Designing a nanobody against an aspartyl/asparaginyl/proline hydroxylase domain

The target was an aspartyl/asparaginyl/proline hydroxylase domain-containing protein from unclassified Verrucomicrobiota: MSFLNSNAFTFLYPLEDYWKEIRAEYDAMASSSVKWQEPIHNGKWDVIGFRFLDQDLPENKLRAPITSAICDSIPGIHTYGFSIMKPGCEIHPHVGYSNKVLRGHLGLYSNPHSALKVGEDIRGWKEGEVFVFDDTTLHSAWNRGETTRVILLFDFDKS

The starting nanobody, numbered sequentially like the target, was: QVKLEESGGGLVQAGGSLRLSCAASGSTSSIAIMGWFRQAPGKEREFVADIWWSDDSTYYADSVKGRFTIYRDNYKNTVYLQMNSLKPEDTAVYYCNAAVKGIPGPYWGQGTQVTVSS

Structure prediction before any mutation:
Amino acid sequence: MSFLNSNAFTFLYPLEDYWKEIRAEYDAMASSSVKWQEPIHNGKWDVIGFRFLDQDLPENKLRAPITSAICDSIPGIHTYGFSIMKPGCEIHPHVGYSNKVLRGHLGLYSNPHSALKVGEDIRGWKEGEVFVFDDTTLHSAWNRGETTRVILLFDFDKS
Amino acid sequence: QVKLEESGGGLVQAGGSLRLSCAASGSTSSIAIMGWFRQAPGKEREFVADIWWSDDSTYYADSVKGRFTIYRDNYKNTVYLQMNSLKPEDTAVYYCNAAVKGIPGPYWGQGTQVTVSS
Repeated sequence: MSFLNSNAFTFLYPLEDYWKEIRAEYDAMASSSVKWQEPIHNGKWDVIGFRFLDQDLPENKLRAPITSAICDSIPGIHTYGFSIMKPGCEIHPHVGYSNKVLRGHLGLYSNPHSALKVGEDIRGWKEGEVFVFDDTTLHSAWNRGETTRVILLFDFDKS
Repeated sequence: QVKLEESGGGLVQAGGSLRLSCAASGSTSSIAIMGWFRQAPGKEREFVADIWWSDDSTYYADSVKGRFTIYRDNYKNTVYLQMNSLKPEDTAVYYCNAAVKGIPGPYWGQGTQVTVSS
């Protein structure tokens, strides 16, 4: 219920088809990450942003042409970037900004001690798998493992 | 860089009306969305309504559709929530939020209490 399968959103299939290419672009620019601006975490949450709420970050987009081309083709795309949780990361309970959008995650690097809680539902990430949820439902996340968790995070219109 | 101040909360009897206001100040030129969430005692914060600056499109939680109206002042960076046919279940602290282009995540106000007596 809290998590929707990518099968409901066939325009997201290219993300799963090209996830290894997307991960390779992350690998090539991983050192360009910056701390996530919102004060809703314990300092171990970083981002490489490509678009935040309809404003592009062109320097980063030029370094990730496959990721950018696929994401720019998603109908109603507003936001996308790499979301990076270092070992020990805690992202505190919070809600997103609008009921108009859904949030999607594509797993790039994961471990069994990292998870996302949306309402009462908890799940981890699988490399190459997309899932979708409504981020106006209260959610939190953590990485209690020994390796970094990396996803592509994106927001797009419900309809 | 954006500061939000809510006002207009208070005590009202069931069936009554209130209008909440939220004024944005600071670096407001790139505001894209403003809206309202609420949190009742012992419950999680939940979406109420938002309005998109680009086209004034509005969105509502099912529990408030037909009773609440969100609108903005085109002259000011202010949104209003007109709350009609209030029910005791609408009792909550109401929080304004604003999302700004290029900034991940919203800014939040401090909240204003709405109490609906039966």

All structures and binding outcomes described here were computed, not measured.

The first step, Y107H in the nanobody's CDR3, left predicted binding about the same. The tyrosine had only grazed the target's Q37, and the histidine made no steady contact, so there seemed to be little to lose. The starting design remained the incumbent, the best design so far.

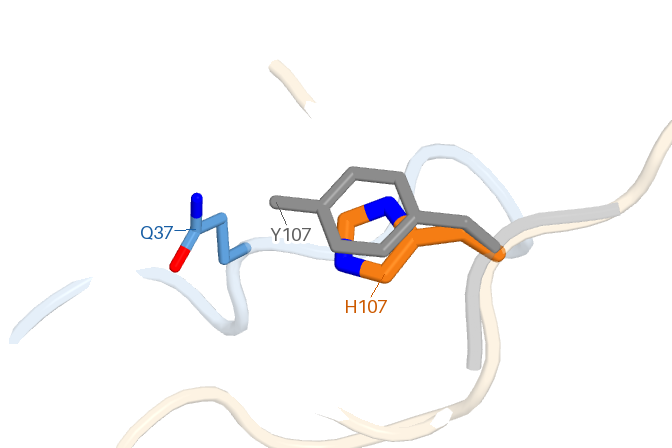
Y107H beside the target's Q37, with the old side chain in gray, the new one in orange and target residues in blue. In every panel, a dashed line is a polar contact in that particular model; only those that persist from model to model count as bonds in the text.

N97P, at the base of CDR3, was predicted to bind about as well as the incumbent. The asparagine had brushed the target's G96 and Y97, while proline had no lasting contact. Elsewhere, the binder's F37 gained packing against the target's Y97 and the binder's I33 lost it against the target's L53, changes that may have offset each other. The replacement was not kept.

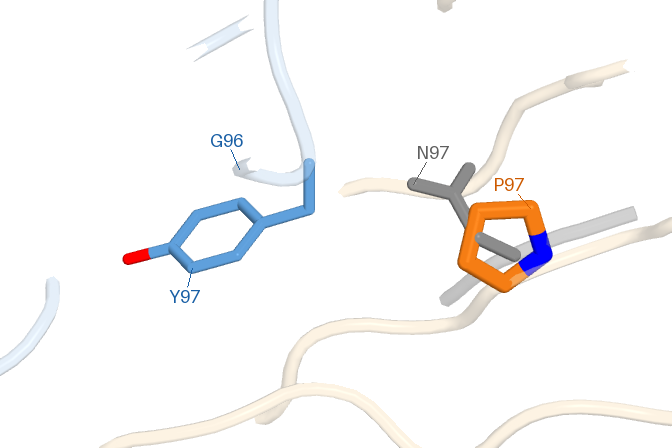
N97P with the target's G96 and Y97.

In CDR2, D50G made a far poorer predicted binder. The aspartate had rested against the target's S98, hydrogen-bonding both to that serine and to the backbone of the target's N99. The variant could not be placed on the target with confidence. Glycine has no side chain to accept those bonds, which suggested that they helped anchor the nanobody.

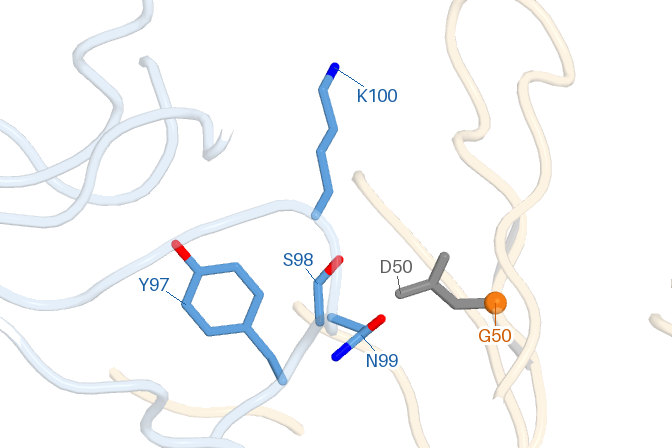
D50G laid onto the earlier design's pose, with the target's Y97, S98, N99 and K100.

With K101E in CDR3, the nanobody was predicted to bind far worse. The lysine had only skimmed the target's F52, L53 and Q55, yet glutamate left no reliable pose. Reversing the charge may have disturbed the loop or its surroundings, but such light contacts did not explain so large a loss.

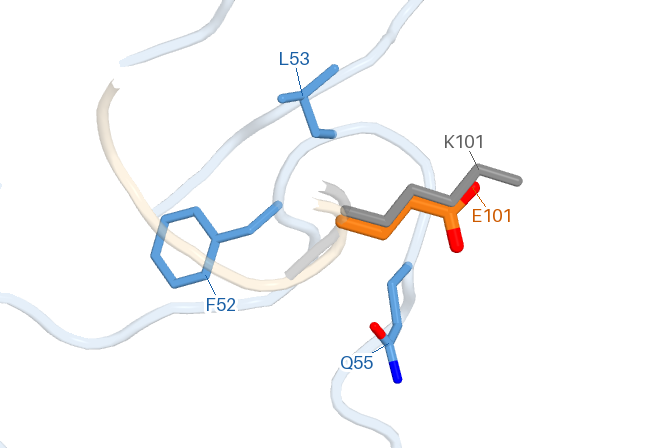
K101E near the target's F52, L53 and Q55.

The next step, Y59R in CDR2, gave a much poorer predicted binder. Tyrosine had lain against the target's K100, and with arginine the binding geometry became uncertain. An aromatic ring is a good partner for lysine's long side chain, whereas arginine would probably have brought two positive charges together.

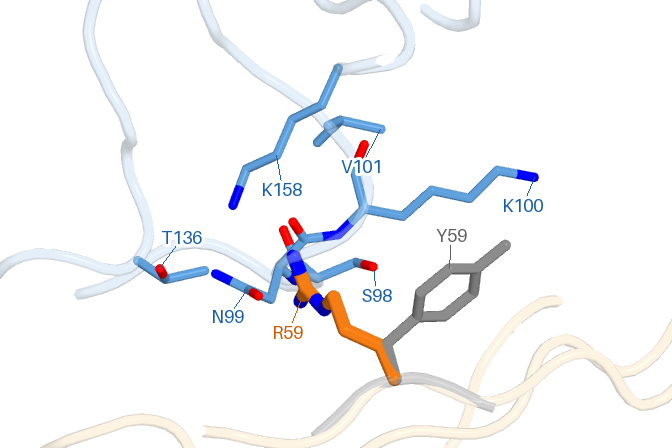
Y59R laid onto the earlier design's pose, among target residues including S98, N99, K100 and V101.

I33F, in CDR1, was predicted to bind worse. Isoleucine had nestled against the target's L53, Y97 and S98, and no dependable pose emerged with phenylalanine. Both side chains are hydrophobic, so the likely difficulty was fitting a larger, rigid ring into the same space.

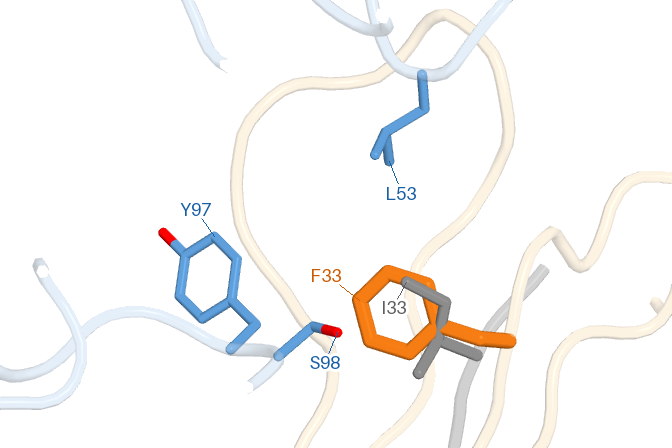
I33F with the target's L53, Y97 and S98.

Back in CDR3, G105S made little difference to predicted binding. Glycine had scarcely reached the target's E38, while serine settled against it. There was apparently room for a small polar side chain, but the added contact brought no clear benefit, and the incumbent kept its glycine.

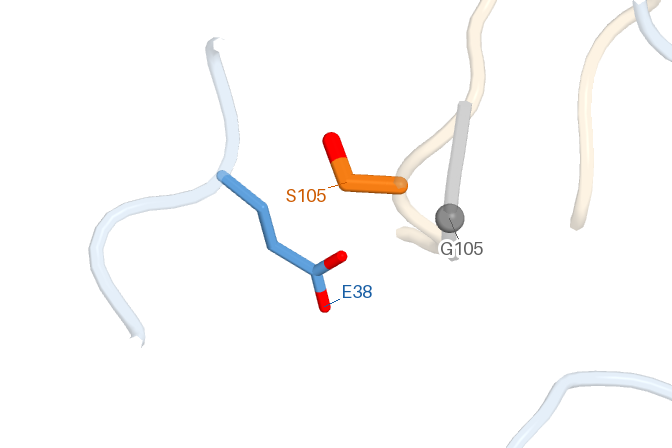
G105S beside the target's E38.

G102I, in the same loop, produced a far poorer predicted binder. The glycine had formed a backbone-to-backbone hydrogen bond with the target's F52, and the variant had no convincing pose. Such a bond needs the two main chains to approach closely, and a bulky, branched side chain could have blocked that approach or changed the bend of the loop.

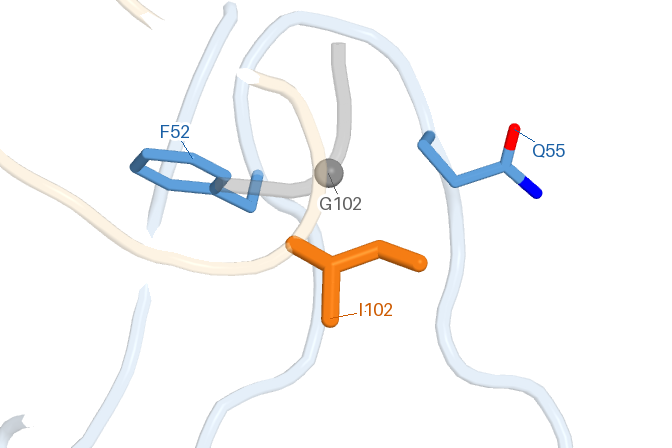
G102I with the target's F52 and Q55.

The CDR3 replacement P104F was predicted to bind worse than the incumbent. Proline had sat against two aromatic target residues, W36 and F52, and with phenylalanine the complex could not be modelled reliably. Proline's compact ring suits aromatic faces and also restrains the backbone, and either property may have been missed.

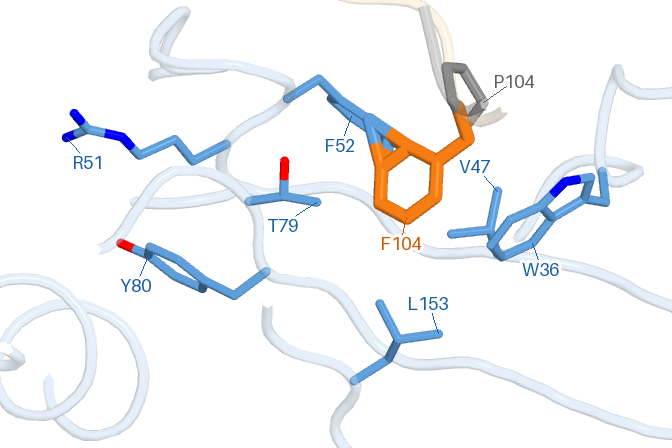
P104F among target residues including W36, V47, F52 and Y80.

Y107D, near the end of CDR3, was neither a better nor a poorer predicted binder. Like histidine before it, aspartate gave up the faint contact with the target's Q37 and found no steady partner. In this design, the position seemed to tolerate quite different chemistry. Tyrosine stayed.

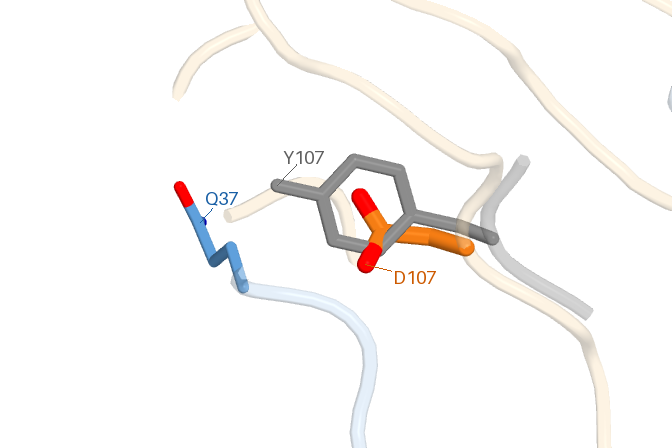
Y107D beside the target's Q37.

With G102P in CDR3, the design was predicted to bind worse. Where glycine had supported the backbone bond to the target's F52, proline gave no trustworthy pose. Proline lacks a backbone NH and permits few backbone angles. Together with the isoleucine result, this suggested that the position needed glycine's small size or flexibility.

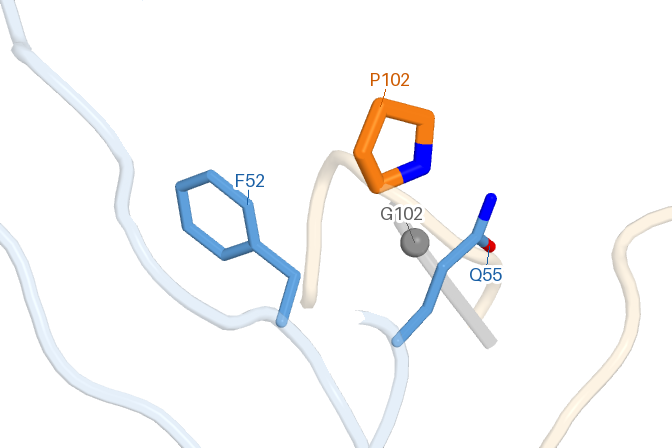
G102P with the target's F52 and Q55.

M34S, in CDR1, made a better predicted binder. Neither methionine nor serine had a steady contact with the target, so the contacts did not explain the gain. This position usually points into a nanobody's core, and an indirect effect on the neighbouring loops was one possibility. The M34S design became the incumbent.

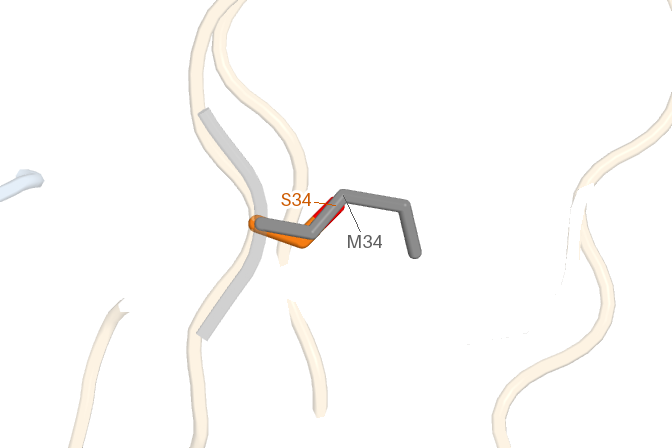
M34S, with no target residue close enough to be drawn.

Added to that design, N97L in CDR3 was predicted to bind better. Asparagine had made only glancing contact with the target's G96 and Y97, but leucine packed against that tyrosine. A hydrophobic side chain long enough to reach the ring probably helped, which would also fit the lack of gain from the shorter proline. N97L was carried forward.

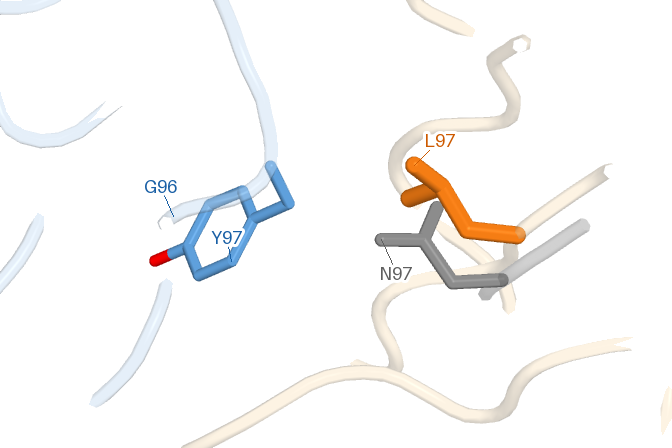
N97L with the target's G96 and Y97.

D50Y, in CDR2, gave a poorer predicted binder than the M34S+N97L incumbent. The nanobody adopted a different pose, in which the tyrosine lay against the target's A69 and the aspartate's hydrogen bonds to the target's S98 and N99 were gone. With both glycine and tyrosine disfavored, the original site appeared to need a compact hydrogen-bond acceptor. Aspartate was retained.

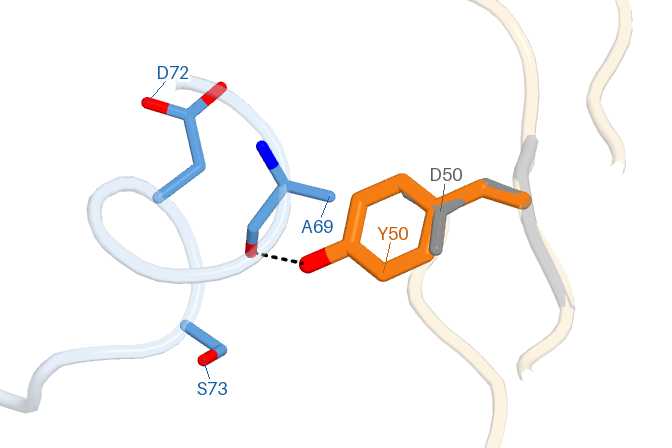
D50Y with the old binder laid onto the new pose, near the target's A69, D72 and S73.

The CDR1 replacement I33V was predicted to bind better. Isoleucine had touched the target's L53, Y97 and S98, whereas valine kept only the contact with Y97. Meanwhile, the binder's W52 gained packing against that same tyrosine. Removing one carbon may have let the surfaces settle more snugly, consistent with the earlier loss from the larger phenylalanine. The incumbent became I33V+M34S+N97L.

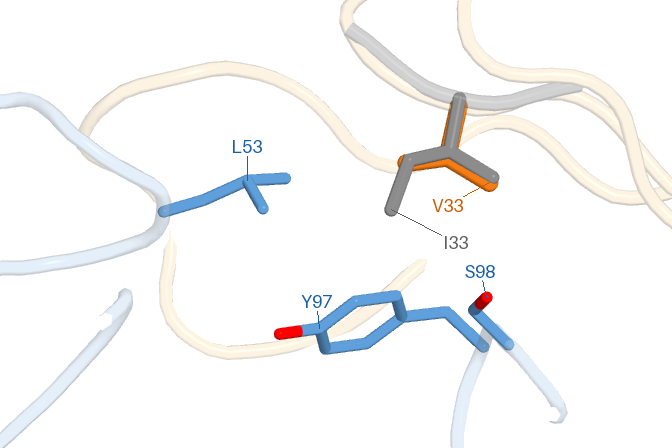
I33V with the target's L53, Y97 and S98.

P106T, in CDR3, yielded a better predicted binder and was kept. Proline had leaned on the target's Y97, while threonine instead used its backbone to hydrogen-bond with the target's E38. The binder's K101 also came to rest against the target's Q55. Replacing proline frees a backbone NH and loosens the chain, so the gain may have owed more to the backbone than to threonine's side chain.

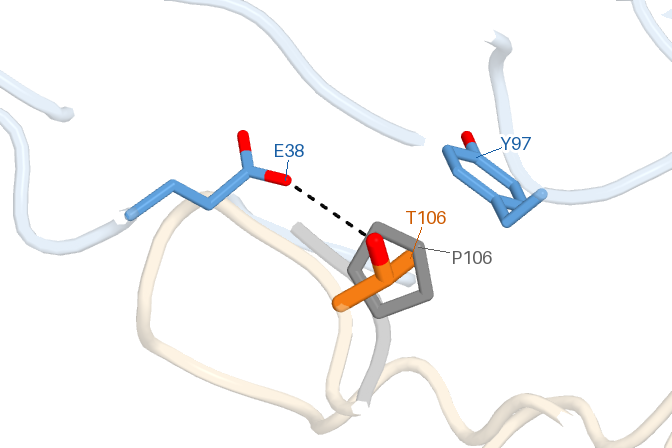
P106T with the target's E38 and Y97.

The best design overall was I33V+M34S+N97L+P106T, which was predicted to bind far better than the starting nanobody and had a confidently modelled interface.

Its sequence was: QVKLEESGGGLVQAGGSLRLSCAASGSTSSIAVSGWFRQAPGKEREFVADIWWSDDSTYYADSVKGRFTIYRDNYKNTVYLQMNSLKPEDTAVYYCLAAVKGIPGTYWGQGTQVTVSS

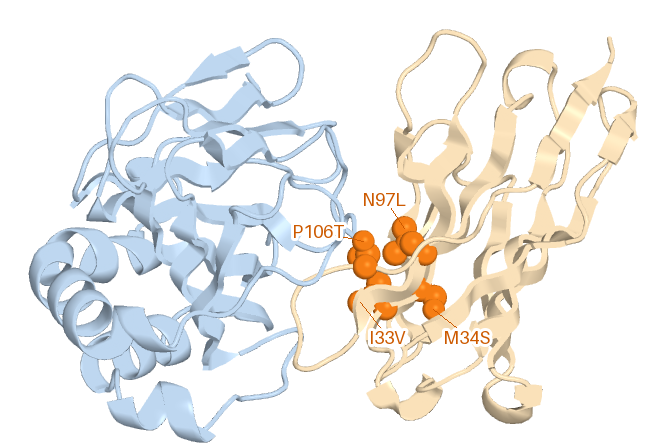
The whole final complex, with the target in pale blue, the binder in pale orange and the side chains that differ from the start as orange spheres.

Taken together, the predictions favored a binder that fitted closely around the target's loop from V95 to K100. The target's Y97 was the hub, met by the binder's V33, W52, L97 and A99. Hydrophobic side chains of a suitable size did best there: valine over isoleucine or phenylalanine at binder position 33, and leucine over asparagine or proline at 97. Alongside them, the predictions favored aspartate at binder position 50 for hydrogen bonds to the target's S98 and N99, and tyrosine at 59 against the target's K100. The binder's W52 touched six target residues and hydrogen-bonded to S98, while its framework residues F37, E44, F47 and W108 covered the target's V95, N99, T136 and L138. None of these binder residues from W52 onward in that description was replaced, so their preferences remained untested.

Further along CDR3, the predictions favored glycine at 102 for the backbone bond to the target's F52, proline at 104 against the target's W36 and F52, and threonine over proline at 106, where the backbone reached the target's E38. Binder positions 105 and 107 tolerated the replacements tried, although Y107 hydrogen-bonded to the target's Q37 in the final complex. In CDR1, serine was preferred to methionine at 34 without any steady target contact. The changes to avoid, according to the predictions, were added bulk at binder positions 33 and 104, loss of the glycine at 102 or the aspartate at 50, arginine at 59, and glutamate in place of lysine at 101.